The target was the chemotaxis phosphatase CheX-like domain-containing protein from Thermodesulfobacteriota.

Target sequence: MQASSISDYIKKAVEEVIGTYLAKTPVLKDTKVKRENTELKDISVIIGLASEKLEGVFIVSYDKRIIFDFMKNVLGENVEEINKDVIDAGGELTNQICGVFRREFEKTGITLQASTPSIVTGKDHKIEIPSKIPRMVFLYQIDGNKDLMIEFGLVKK

Starting minibinder sequence: NPVIDLLLEAMFVFALGEEEAELTMKYKKLNLAYIVRDGRGAFYISDEDGDEIEVIPPADEITAEIALKVIEVLESN

Computed backbone of the complex, before any changes:
């Protein structure tokens, strides 16, 4: 088993999707284990992952301007505030990232099923998973000032 | 950060219930390993001469506390 494979799948997913839909190259700024003080961004999207033996969580937390850019580039819509369409677009962008990740993860021989996205917004929102699962954090920046943060954790059922 | 890579793979190995596994890396002048024998896993941190600094066995699971402890030991040495 190759160390680093799961990290490469995450990196591929972010780079492919952001490149495809935003024509931008995200820059990985940091990787770490999630701590209590790790702050979420403007819009957070949670996808549950499962297979026969495994369960996990795939969270992407966005600077809202990333979702605005996605809507502009893909839908031709200009938005300036979080509304229902922005929330739906955040879910869709996250489905795309998670979809590429799951495709890459199949190299392990395991097919992960994904839940529908759950979306959380609000000033200083927090996401509590009732589990001691370590979540690994990948902090990306787009355009030098728009954060995209991925949290991933995996455990046996 | 290659420590995160090893931690992710250790979580995966543990979640699958692997009976035997060995994941190793260098972190500065330290060696980090996650080794499973007979289905029992532990993290091992040693210095550049191979002398043991810390052994961190997962109890029933690799928790956030365990992952953070690995980071703490590596950063403190």
């Amino acid at each position: 088993m190759q160390a680093s494979s799961i990290s490469d799948y995450i990196k591929k997913a972010v780079e492919e999707v952001i490149g495809t839909y935003l024509a931008k190259t995200p820059v990985l700024k940091d990787t770490k284990v999630k701590r209590e003080n790790t702050e979420l961004k403007d819009i957070s999207v949670i996808i549950g992952l499962a297979s026969e033996k495994l369960e996990g969580v795939f969270i992407v937390s966005y600077d809202k301007r990333i979702i605005f850019d996605f809507m502009k580039n893909v839908l031709g819509e200009n938005v300036e505030e979080i509304n229902k369409d922005v929330i739906d677009a955040g879910g869709e962008l996250t489905n795309q990232i998670c979809g590429v990740f799951r495709r890459e993860f199949e190299k392990t021989g395991i097919t992960l099923q994904a839940s529908t996205p759950s979306i959380v917004t609000g000033k200083d929102h927090k996401i509590e998973i009732p589990s001691k699962i370590p979540r690994m954090v990948f902090l990306y920046q787009i355009d030098g000032n728009k954060d995209l943060m991925i949290e991933f954790g995996l455990v046996k059922k | 950060n290659p420590v995160i890579d090893l931690l992710l793979e250790a979580m995966f190995v543990f979640a699958l219930g692997e009976e035997e596994a060995e994941l190793t890396m260098k972190y500065k002048k330290l060696n980090l390993a996650y080794i499973v024998r007979d289905g029992r896993g532990a993290f091992y941190i040693s210095d550049e001469d191979g002398d043991e600094i810390e052994v961190i066995p997962p109890a029933d699971e690799i928790t956030a506390e365990i992952a953070l402890k690995v980071i703490e030991v590596l950063e403190s040495n």

Nothing was measured experimentally; all structures and outcomes described here were computational predictions.

Within the binder, the first edit, A15D, decreased the predicted affinity for the target. A15, in helix 1, had rested against target K156, whereas the aspartate lay against target L54 and V155, and binder L8 lost contact with target S7. Placing a charged group beside hydrophobic side chains probably carried a desolvation cost. The starting design remained the parent.

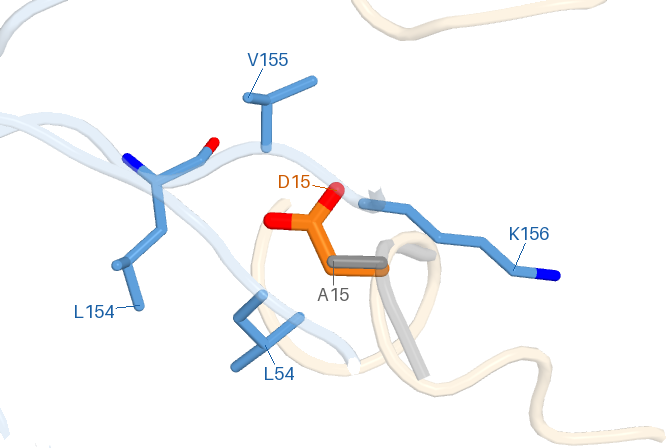
A15D with target L54, L154, V155 and K156, showing the old side chain in gray, the new one in orange and the target's residues in blue. Dashes in these pictures mark polar contacts in a single prediction; the text follows the consensus of the predictions, so the two can differ.

Applied to the parent, E9Q was modelled as roughly binding-neutral. E9, in helix 1, had lain along target Q2, A3, S5 and I6 and hydrogen-bonded to the backbone of S5 and I6. The glutamine only grazed target M1, so these interactions apparently contributed little. The edit was not kept.

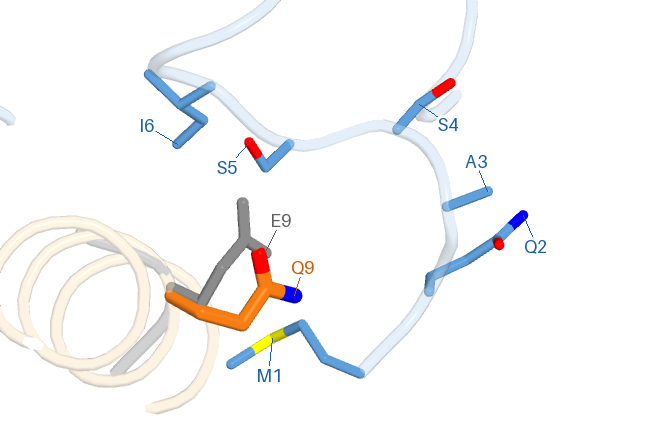
E9Q beside the target's N-terminal residues, M1 to I6.

F14N+E61N was predicted, relative to the parent, to be beneficial for binding. In helix 1, F14 had made no persistent target contact, and N14 only just reached target K156. In a binder loop, E61 had merely brushed target K132, whereas N61 settled against target V155 and hydrogen-bonded to the backbone of K156. Binder M11 also gained contact with target M136. The new loop bond offered a plausible explanation, although neither edit was tested alone. This candidate became the parent.

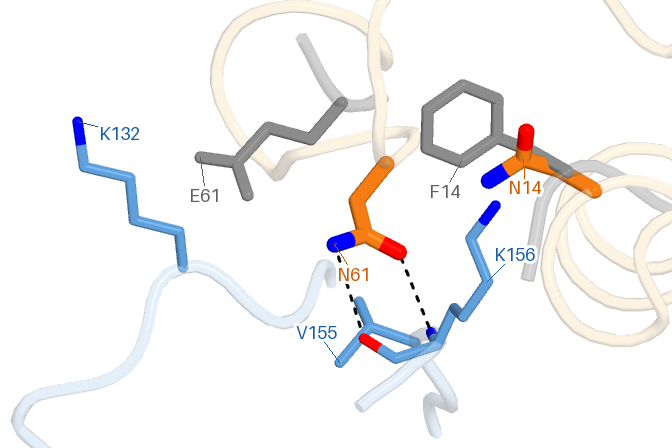
F14N+E61N with target K132, V155 and K156.

With L68Y, the binder was expected to bind less tightly. L68, in helix 2, had sat against target V33 and R35. The tyrosine preserved those contacts and also reached target K34, hydrogen-bonding to its backbone. These additions did not explain the decline, though the larger, more rigid ring may have been awkward to accommodate. Leucine was retained.

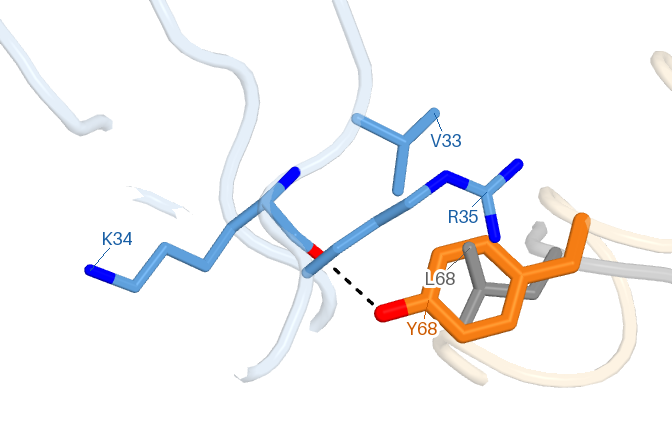
L68Y alongside target V33, K34 and R35.

The next candidate carried K69R, and predicted binding held about level. Neither lysine nor arginine at this helix 2 position engaged the target consistently, and the exchange conserved the positive charge, which presumably left the interface undisturbed. The parent was unchanged.

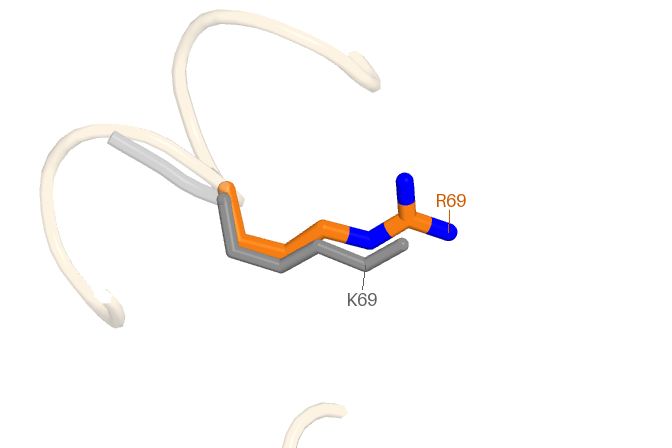
K69R, with no target residue near enough to be drawn.

Within the binder, I4L+E75V greatly decreased the computed affinity. I4, in helix 1, had nestled against target T31, K32 and M136, while E75, in helix 2, had made only glancing contact with target R35. The edited binder could not be placed reliably on the target, so its contacts could not be interpreted. Either the altered branching at position 4 or the loss of an acid near R35 might have been responsible. Both edits were discarded.

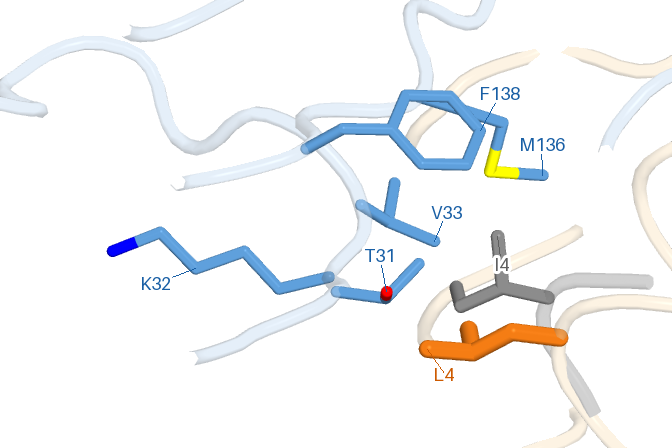
I4L with target T31, K32, V33, M136 and F138.

Applied to the parent, I4Y strongly disfavored binding in the prediction. The tyrosine met target T31, K32 and M136, as isoleucine had, and added V33. However, binder L7 lost contact with target M136, and binder E9 lost its hydrogen bonds to the backbone of target S5 and I6. Since E9Q had shed those bonds without evident cost, a likelier cause was that the bulky ring disturbed the seating of helix 1 on the target's strands. Isoleucine stayed.

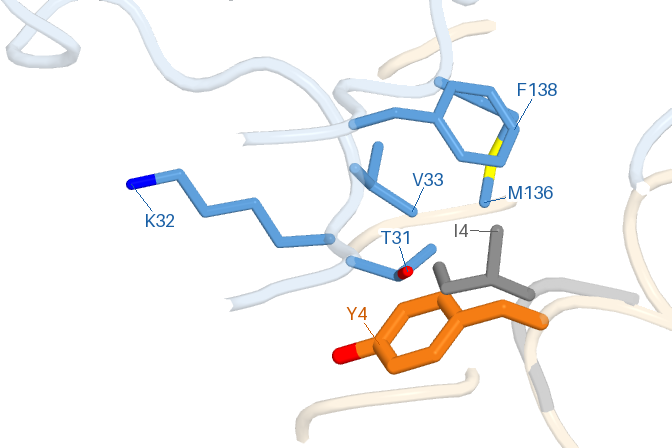
I4Y against target T31, K32, V33, M136 and F138.

E9N was predicted to be about neutral for binding relative to the parent. The glutamate had contacted target A3 and S4 and bonded to the backbone of S5 and I6, while the shorter asparagine retained only A3. As with E9Q, the result suggested that the binder depended little on this attachment to the target's N-terminus. The edit was not adopted.

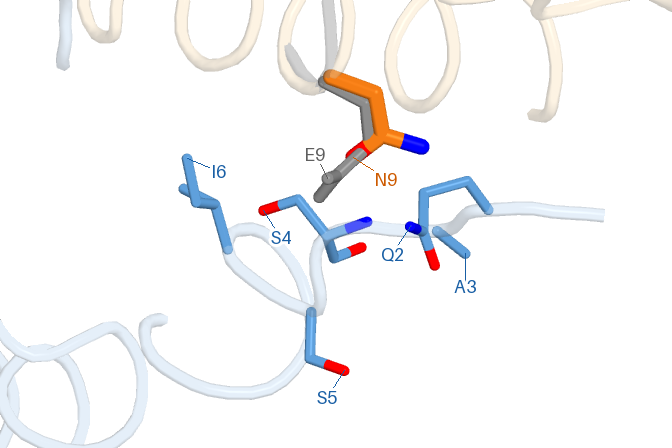
E9N near target residues Q2 to I6.

With L68I, the binder was expected to bind about as tightly. The β-branched isoleucine only skimmed target V33, K34 and R35, where leucine had rested on V33 and R35. Elsewhere, binder E72 formed a salt bridge with target R35, and binder E9 lost its bonds to the target backbone. The new ion pair may have offset the looser packing. The parent kept L68.

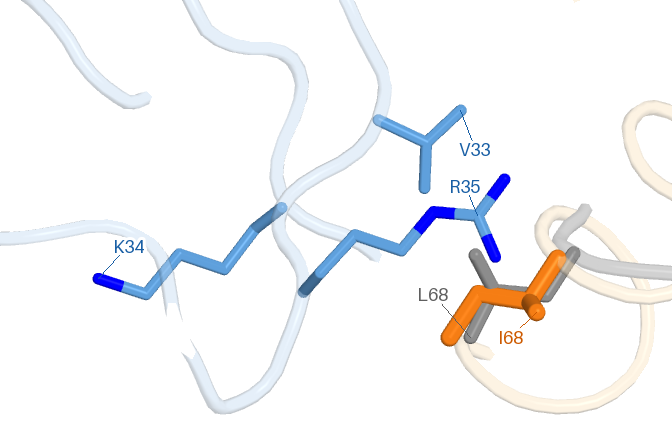
L68I with target V33, K34 and R35.

For the candidate bearing A64Q, predicted binding improved. A64, in helix 2, had touched target P134 and shared a backbone-to-backbone hydrogen bond with target K132. Glutamine preserved both and added hydrogen bonds to the backbone of target K34 and R135. Its long, amide-tipped side chain thus appeared to bridge separate segments of the target. Binder E75 also gained a salt bridge with target R35, while binder E9 lost its bonds to target S5 and I6. A64Q was carried forward.

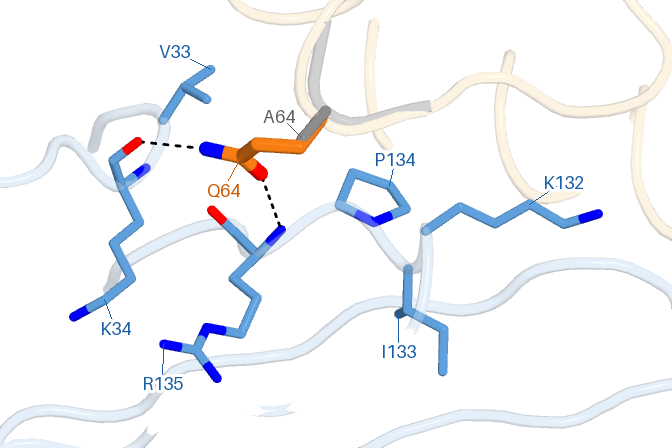
A64Q among target V33, K34 and K132 to R135.

Within the binder, N61W lowered the modelled affinity. The loop asparagine had contacted target V155 and K156 and bonded to the K156 backbone. Tryptophan instead lay against target I133 and V155 without that bond, and the salt bridge from binder E75 to target R35 disappeared. A larger nonpolar surface seemed a poor substitute for the specific polar contact, and N61 was retained.

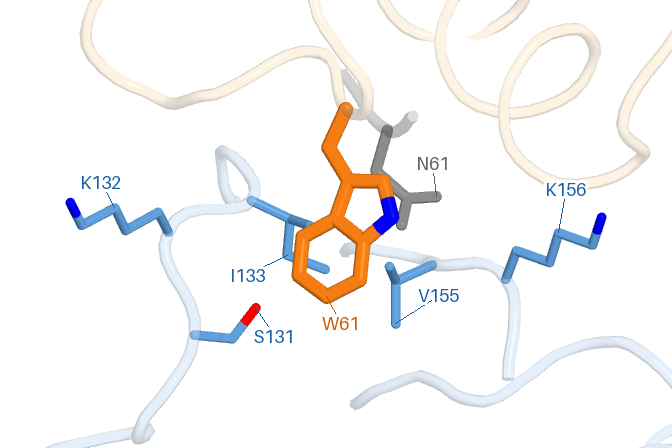
N61W with target S131, K132, I133, V155 and K156.

Applied to the parent, E72D was computed to favor binding. E72, in helix 2, had no lasting target contact in this parent, but the aspartate formed a salt bridge with target R35. Because the charge was unchanged, the gain probably came from geometry, with the shorter, less flexible side chain holding its carboxylate in a better position for the arginine. This candidate became the parent.

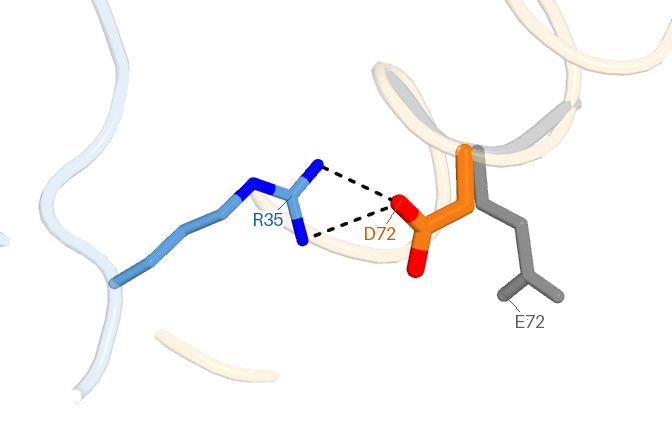
E72D and target R35.

N61D was predicted to be detrimental to binding relative to the new parent. The aspartate formed a salt bridge with target K132, giving up the contacts with target V155 and K156 and the bond to the K156 backbone, while binder L8 gained contact with target S7. Aspartate resembles asparagine in size but lacks its side-chain hydrogen-bond donor, which may have been what this site required. The edit was dropped.

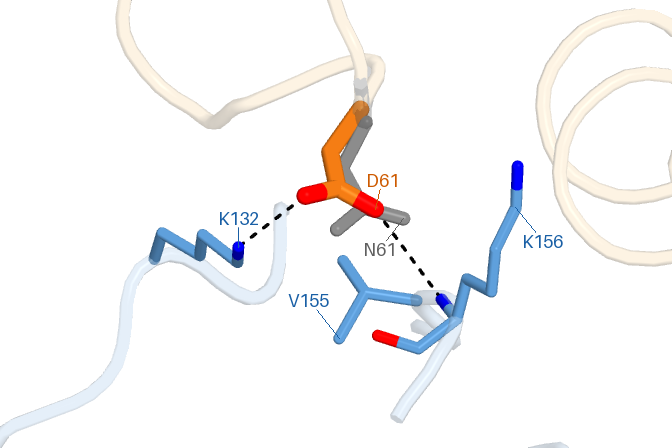
N61D with target K132, V155 and K156.

With L68Y, now tried on the updated parent, the binder was expected to bind far less tightly. Tyrosine again kept the leucine's contacts with target V33 and R35 and bonded to the K34 backbone. Binder E9 gained a bond to the backbone of target I6, and binder A15 met target K156, but binder N61 lost its entire hold on target V155 and K156. Accommodating the ring may have shifted the binder at the expense of that loop. The parent stood.

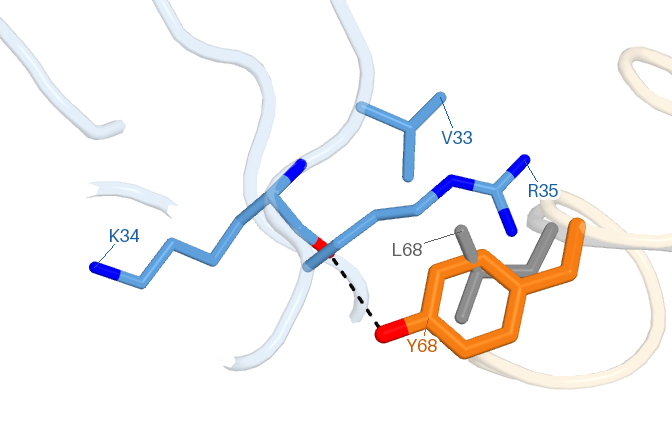
L68Y beside target V33, K34 and R35.

In the case of L7M+N61L, predicted binding worsened. Methionine at position 7, in helix 1, contacted target M136 as leucine had. L61 still touched target K156, but lost V155 and the backbone hydrogen bond. Elsewhere, binder N1 gained a bond to the backbone of target T31 and binder E9 met target A3, while binder L16 parted from target I110. The decline agreed with the other replacements of N61, although a contribution from L7M could not be excluded. Neither edit was kept.

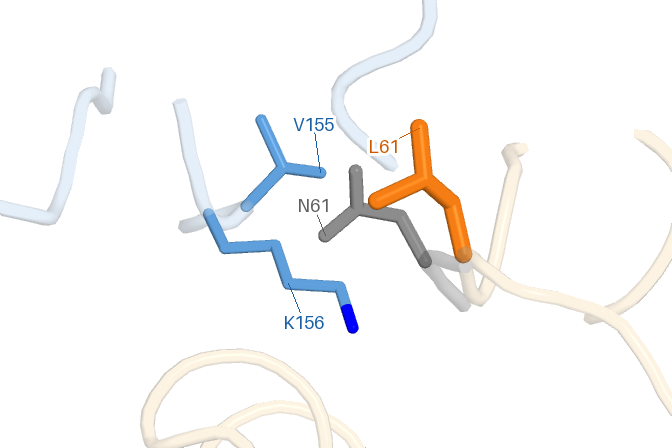
N61L with target V155 and K156.

Within the binder, F12L increased the predicted affinity. F12, in helix 1, had lain against target I6, F105 and T108, of which the leucine retained only T108. At the same time, binder D5 gained contact with target A3, and binder A15 with target L54. The smaller hydrophobic side chain may have let the helix settle more favorably, since its own contacts did not account for the gain. F12L was carried forward.

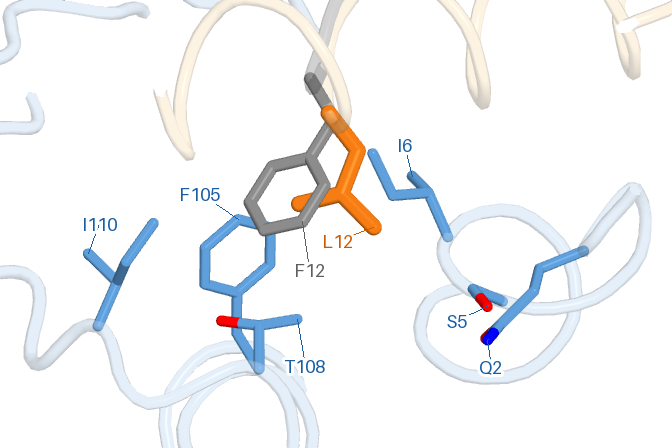
F12L with nearby target residues, including I6, F105, T108 and I110.

Applied to the parent, A67L was modelled as disfavoring binding. A67, in helix 2, had touched only target V33, and leucine extended to P134 and M136 as well. Binder A15 and L16 gained contacts with target V155 and L54, respectively, but the binder's N-terminal end loosened: N1 lost its backbone hydrogen bond to target T31, I4 left target V33, and D5 left target A3. The added bulk probably acted as a wedge that tilted helix 1, and alanine was retained.

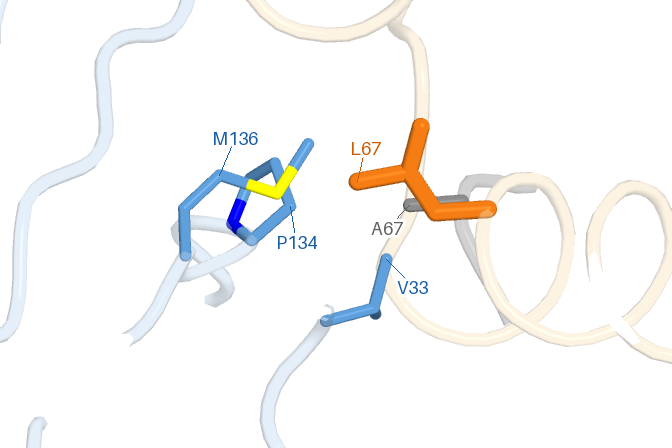
A67L with target V33, P134 and M136.

The best design overall therefore carried F12L+F14N+E61N+A64Q+E72D. It was predicted to bind far better than the starting design, and its interface was modelled with confidence.

Final sequence: NPVIDLLLEAMLVNALGEEEAELTMKYKKLNLAYIVRDGRGAFYISDEDGDEIEVIPPADNITQEIALKVIDVLESN

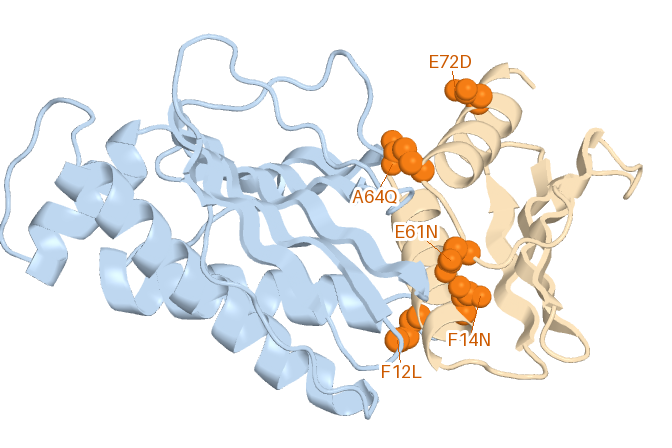
The final complex, with the target in pale blue, the binder in pale orange and the side chains that differ from the start as orange spheres.

Taken together, the predictions favored a binder with a closely fitted hydrophobic face bordered by well-placed polar groups. In helix 1, binder I4, L7, L8 and M11 covered the target's strands around M136, while L12, A15 and L16 met target T108, L54 and I110, respectively. In helix 2, binder A67, L68 and I71 gathered around target V33. Where this face was varied, small or medium aliphatic side chains fared best: isoleucine at 4, leucine at 12, alanine at 15 and 67, and leucine or isoleucine at 68. Around it, the favored binder residues were asparagine at 61, bonded to the backbone of target K156, glutamine at 64, bonded to the backbone of target K34 and R135, and aspartate at 72, which joined binder E75 in pairing with target R35. The edits tried at binder positions 9 and 69 made little difference.

The predictions argued against tyrosine at binder positions 4 and 68, added bulk at 67, an acid at 15, and loss of the amide at 61. Several of those edits gained contacts locally while others were lost elsewhere, so this target appeared to reward a new contact chiefly when the main hydrophobic face and the loop at position 61 stayed in place.